# A minibinder against the head-tail adaptor of Palleronia aestuarii

The target was the head-tail adaptor from Palleronia aestuarii.

Target sequence: MKNVRLTRPLILERADRLPDGAGGFSETWEALGVLWADVAPRAGRQMAAPVATVSQMSYRIMVRGAPQSSPQRPVPGQRFRDGARVFHIRAVTEAAPLAHFLICFCDEEVAA

Starting binder sequence: GLNIKLEPDDEDGKYILRVRDENGKLHRPKKLDPVDDLDDDEEFNKFADQILDTAEEIVREDEQ

Every structure and every effect on binding described here was computed rather than measured.

## The first strand and the helix face

Trial 1 combined L2W and D49Q. The binder's L2, on its first strand, paired through its backbone with the target's R90 and V92, while D49, on the helix, formed a salt bridge with target R42. Predicted binding was much weaker. W2 kept the backbone bonds, but Q49 hardly reached R42, and the binder shifted, losing packing on target P97. The missing charge pair may have mattered, though the bulky tryptophan could also have contributed.

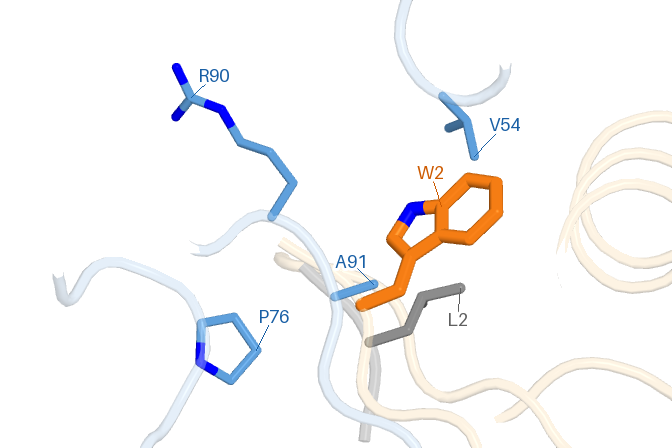
L2W beside V54, P76, R90 and A91, with the old side chain gray, the new one orange and target residues blue. Each close-up shows one of several predicted models, with close polar atoms joined by dashes; the text counts only contacts that most of the models share.

Trial 2 made D49K, reversing the charge opposite target R42, and L52F, enlarging a helix residue that rested on target F105. Computed binding fell sharply. No reliable placement of the binder emerged, so repulsion from R42 and crowding at F105 remained only plausible guesses.

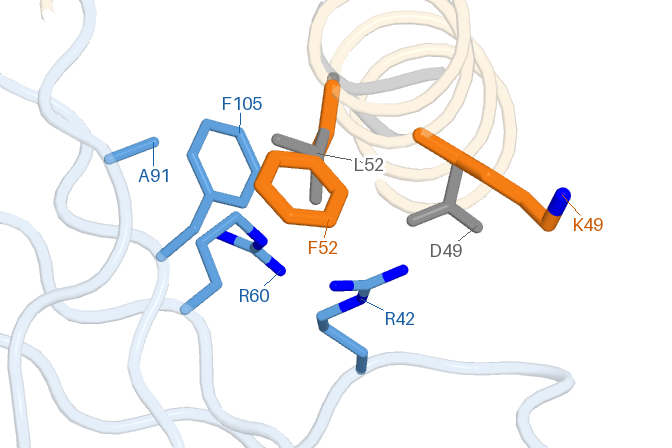
L52F and D49K with target R42, R60, A91 and F105.

## The loop, its neighbors and the target's N-terminus

Trial 3 lengthened two acidic side chains with D39E and D41E. In the binder's loop, D39 had only grazed target M1 and K2; D41, early in the helix, had no lasting partner. The modelled interaction got stronger, and this became the parent sequence. E39 lay against M1 and E41 just reached K2, so the extra length probably helped engage the target's N-terminus.

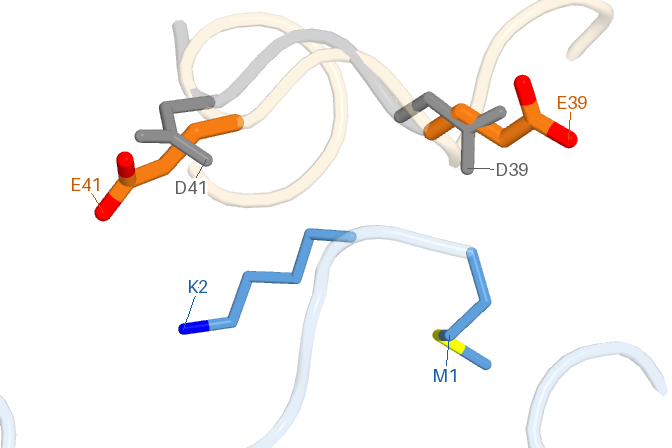
D39E and D41E near target M1 and K2.

In trial 4, E39W replaced the glutamate lying on target M1, and N45D changed a helix residue that leaned on target R60 and hydrogen-bonded to it. The calculation disfavored the pair. D45 gained a salt bridge with R60, but W39 made little contact and the binder moved. The new charge pair apparently did not compensate.

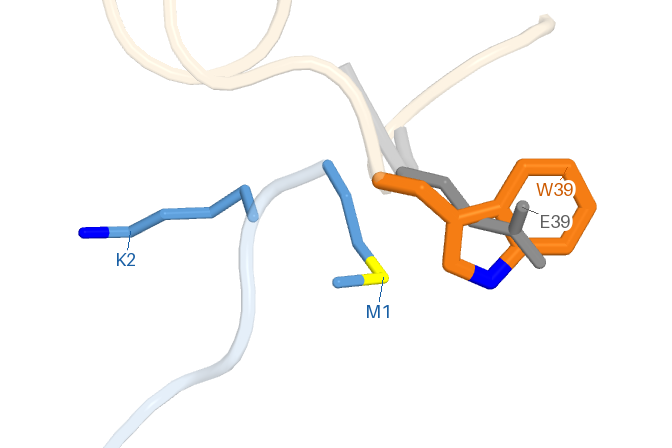
E39W alongside target M1 and K2.

Trial 5 altered the first strand with N3T and L6V. Binder N3 had rested on target P76, while L6 made backbone bonds with target E94 and A96 and touched A95. Predicted binding was essentially unchanged, and the parent sequence was kept. T3 only brushed P76, whereas V6 preserved the leucine's contacts, as one might expect of a residue well suited to strands.

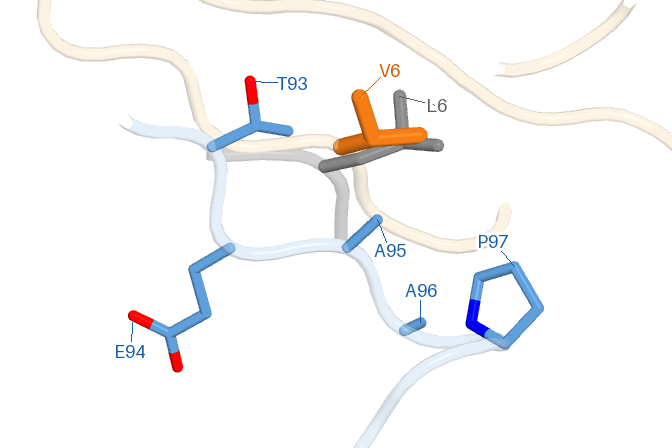
L6V along the target stretch from T93 to P97.

Trial 6 put a charge beside target A95 with L6K, and replaced the side chain on target M1 with E39H. These mutations were predicted to weaken binding greatly. There was no trustworthy complex to inspect, although a lysine in a nonpolar contact could be costly.

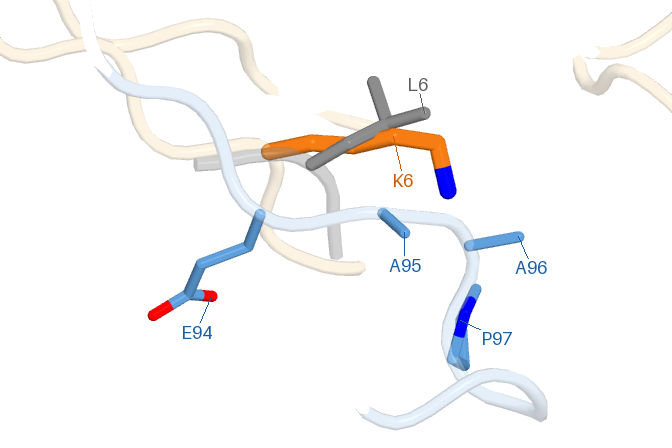
L6K with target E94, A95, A96 and P97.

Trial 7 paired L38F, at a loop residue whose backbone bonded to target K2, with L52M, opposite target F105. The modelled interaction got much weaker. F38 turned to target M1, and M52 touched target A91 as well as F105, but binder E39 left M1 and F44 left K2. Rearranging the loop may have cost more than the new packing returned.

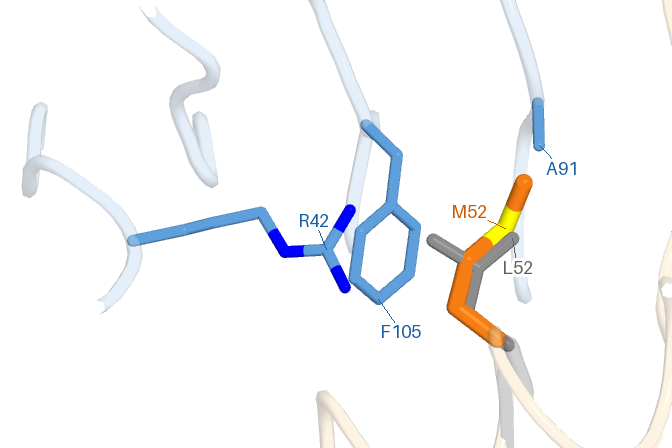
L52M among target R42, A91 and F105.

Trial 8 shortened the side chains on target M1 and R60 with E39D and N45S. Computed binding stayed about level, and neither mutation was retained. D39 hydrogen-bonded to the backbone of target M1 and K2, and S45 still bonded to R60. Elsewhere, packing gained on target P97 and F105 perhaps offset contacts lost with K2 and R60.

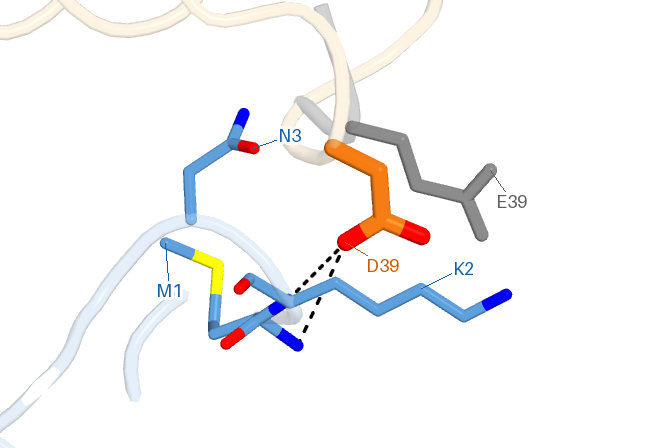
E39D next to target M1, K2 and N3.

## The start of the helix and the patch around target P97

Trial 9 introduced E41L, where the binder skimmed target K2, and D49P, where it had salt bridges to target R42 and R60. Predicted binding was weaker. L41 found nonpolar contacts with target M1, V4 and M62, but P49 merely touched target A43. Proline removed both bridges and generally strains a helix, which could have outweighed the added packing.

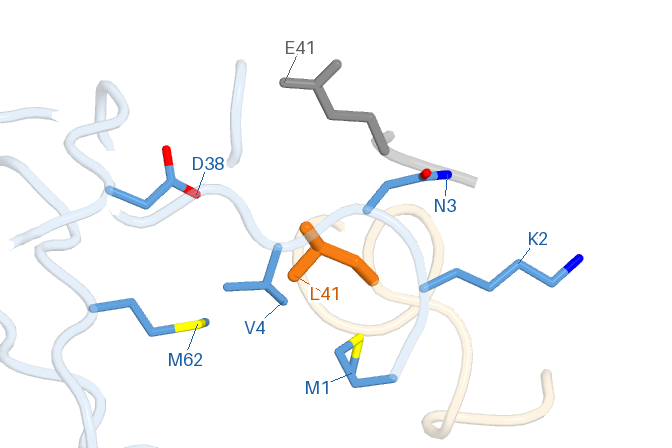
E41L with target M1, K2, N3, V4, D38 and M62, the old binder laid onto the new pose.

Trial 10 removed two aromatic rings with Y15L and F44I. Y15, on the second strand, had sat against target P97, and helix residue F44 against target M1, K2, M62 and L98. Computed binding went down. L15 scarcely reached P97 and I44 kept only M62 and L98, suggesting a poorer fit at one or both sites.

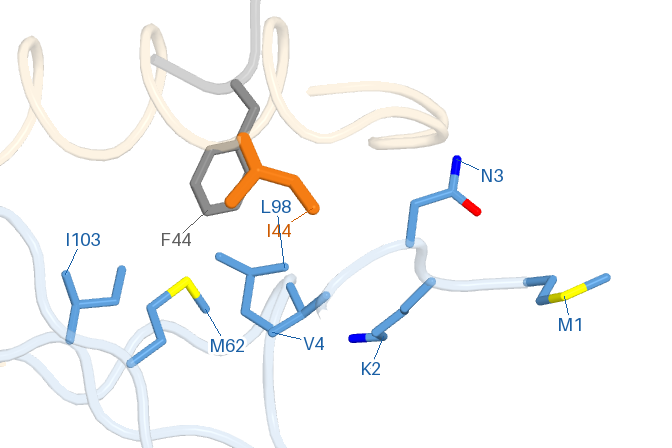
F44I amid target residues including M1, K2, M62 and L98.

Trial 11 combined L6V, on the strand beside target A95, with F44L, at the ring spanning the target's N-terminus, M62 and L98. The calculation favored this pair, and both entered the parent sequence. V6 held the strand contacts, L44 lay against target R60 and L98, and binder L38 settled onto target P97 and L98. Position 44 evidently did not need a ring, and this combination may have let the loop seat better.

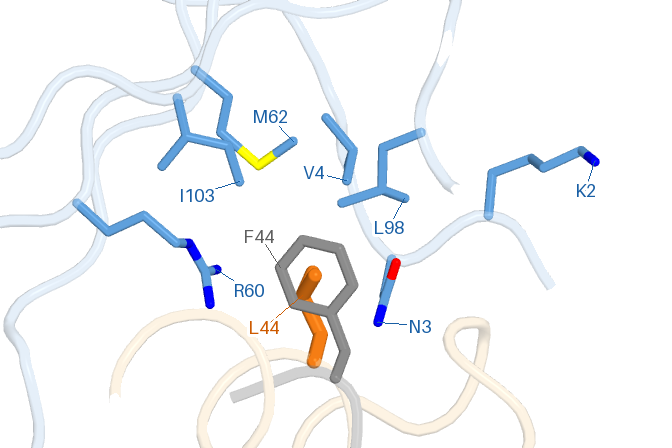
F44L amid target residues including R60, M62, L98 and I103.

Trial 12 made N3F, opposite target P76, and L38K, at the leucine that covered target P97 and L98 and made a backbone bond to target N3. Predicted binding was far weaker. F3 added a contact with target V75, but K38 all but left the patch, and binder E41 lost a salt bridge with target R60. Lysine was probably a poor substitute on that nonpolar surface.

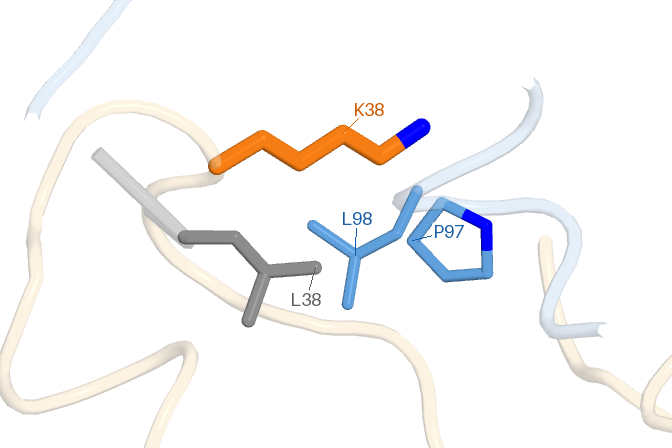
L38K beside target P97 and L98.

## The middle of the helix and target R60

Trial 13 brought N45E, at a residue hydrogen-bonded to target R60, and E63N, at the helix's far end, without a steady target partner. The pair was predicted to strengthen binding and was carried forward. E45 bonded to the backbone of target A43, while N63 still had no partner. The new bond was the more visible explanation, but the mutations were not tested separately.

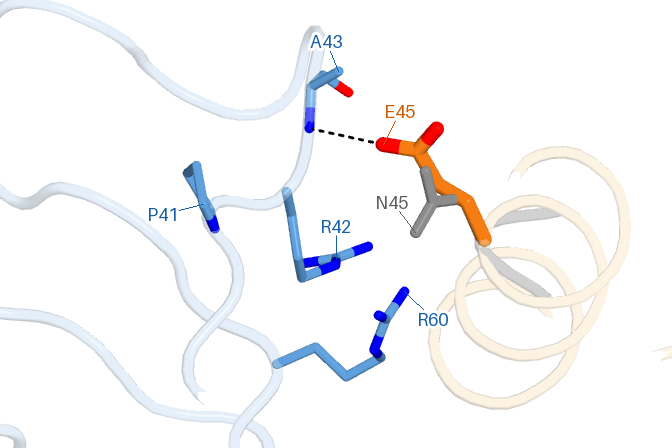
N45E with target P41, R42, A43 and R60.

In trial 14, E45F replaced that partner of target A43, and E56D shortened a helix residue with no stable target contact. Computed binding dropped steeply. F45 spread over target A40, R60, M62 and I103, and D56 remained free, but the binder's loop lost contacts with target M1, N3 and L98. Broader packing seemingly could not replace these and the A43 bond.

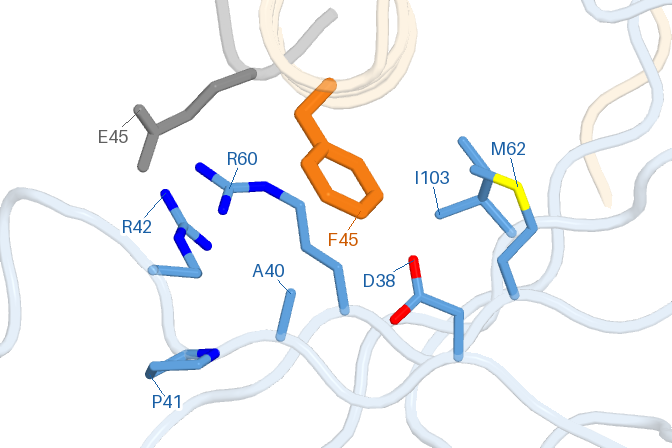
E45F among target residues including A40, R60, M62 and I103.

Trial 15 again included E56D, this time with E45K reversing the charge beside target A43. The calculation strongly disfavored it. K45 bridged to target D38 and D56 to target R42, but K45 also sat near the positive R60. The binder shifted and its first strand lost backbone bonds to target V92 and E94, probably a poor exchange for the new salt bridges.

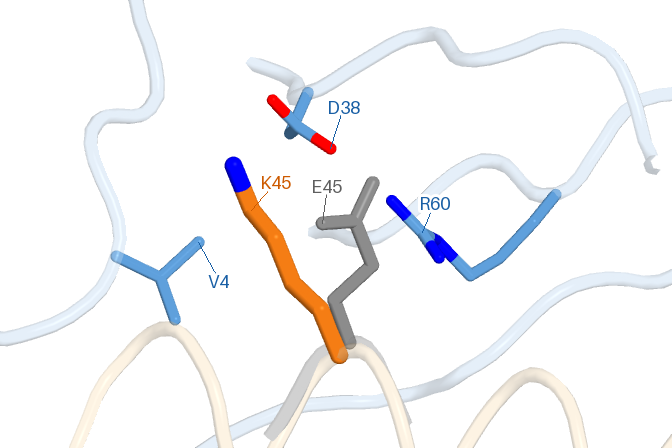
E45K with target V4, D38 and R60, the old binder laid onto the new pose.

## The strands and the helix over the target's sheet

Trial 16 joined G1N, at a terminus that lightly touched target P76 and R90, with I51L, at a helix residue seated on target T93 and F105. The modelled interaction became far weaker. N1 settled on P76, but L51 lost F105 and only grazed T93 and A95, and the loop loosened from the target's N-terminus. Isoleucine's branching near the backbone may have fitted this site better.

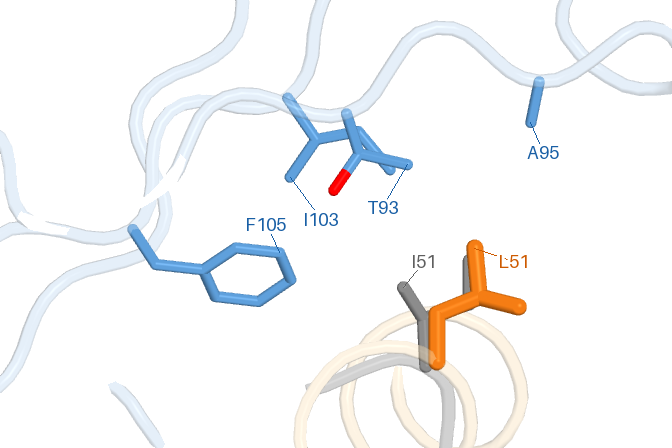
I51L facing target T93, A95, I103 and F105.

Trial 17 made K5P, at a first-strand residue in slight contact with target E94, and Y15E, at the ring lying on target A96 and P97. Predicted binding was much weaker. The binder could not be placed with confidence. Proline might have distorted the strand, and glutamate would be an unlikely replacement for a ring against nonpolar residues.

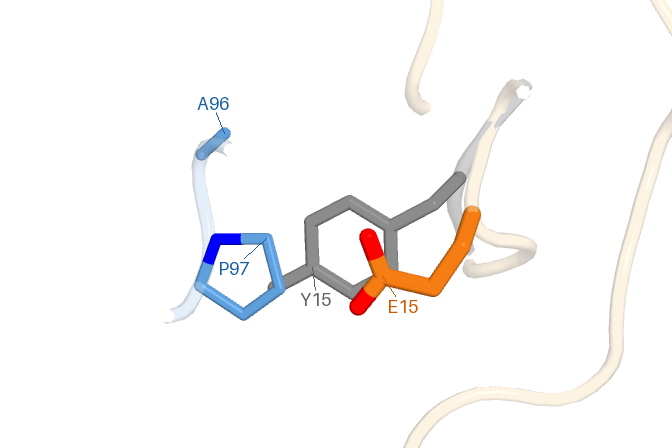
Y15E near target A96 and P97, the variant laid onto the earlier design's pose.

Trial 18 combined G1N, near target P76 and R90, with E45V, at the glutamate bonded to target A43. Computed binding went down a long way. N1 again met P76 and V45 leaned on target R60, but the A43 bond was gone, along with hydrogen bonds to target V92, K2 and N3. Those losses offered a likely reason; G1N was never tried alone, so its share stayed unclear.

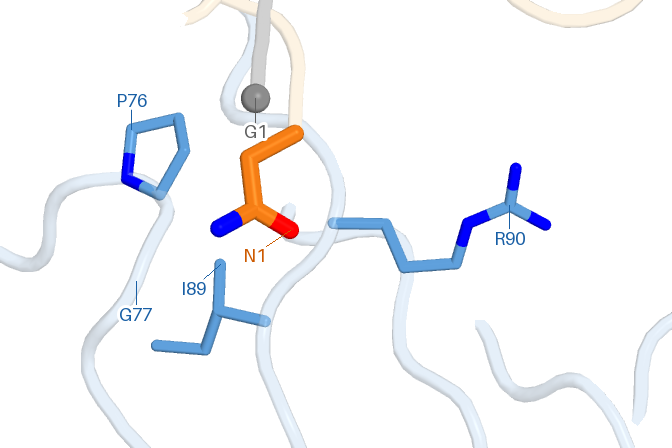
G1N with target P76, G77, I89 and R90.

Trial 19 made N3K, opposite target P76, and A48N, at a small helix residue tucked against target R60 and F105. The pair was predicted to weaken binding substantially. K3 still touched P76 and N48 added target I103, but binder E41 lost its salt bridge with R60. A larger, polar side chain may have been awkward in that close contact.

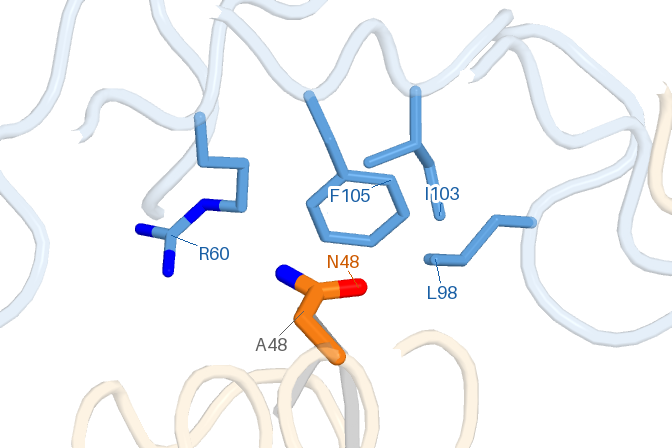
A48N against target R60, L98, I103 and F105.

## The whole interface

The best design was the parent sequence established in trial 13, carrying L6V, D39E, D41E, F44L, N45E and E63N. Its predicted binding was far stronger than that of the starting design, and its interface was modelled with confidence.

Final binder sequence: GLNIKVEPDDEDGKYILRVRDENGKLHRPKKLDPVDDLEDEEELEKFADQILDTAEEIVREDNQ

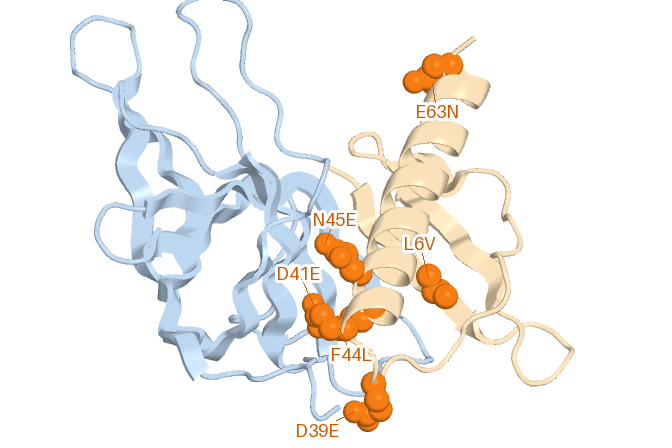
The final complex, with the target pale blue, the binder pale orange and side chains that differ from the start as orange spheres.

The predictions favored a binder whose first strand paired, through the backbones of L2, I4 and V6, with the target's edge from R90 to A96. Beside it, they favored nonpolar cover for the target's P97 and L98 patch from binder Y15, L38, L44 and F47, and for target F105 from a small A48 together with I51 and L52.

Around this core, the preferred side chains were acidic: binder E39 at the target's N-terminus, E45 at the backbone of target A43, and E41, D49 and D53 opposite target R60, R42 and R45, respectively.

Because mutations came in pairs, the warnings are tentative. The calculation disfavored designs that put charges at binder positions 6, 15 or 38, removed the acid at 49, replaced E45 with a nonpolar or positive residue, altered 48, 51 or 52, or put proline in the strand or helix. Extra packing and new salt bridges were not favored when they came with a shifted binder or broken strand pairing.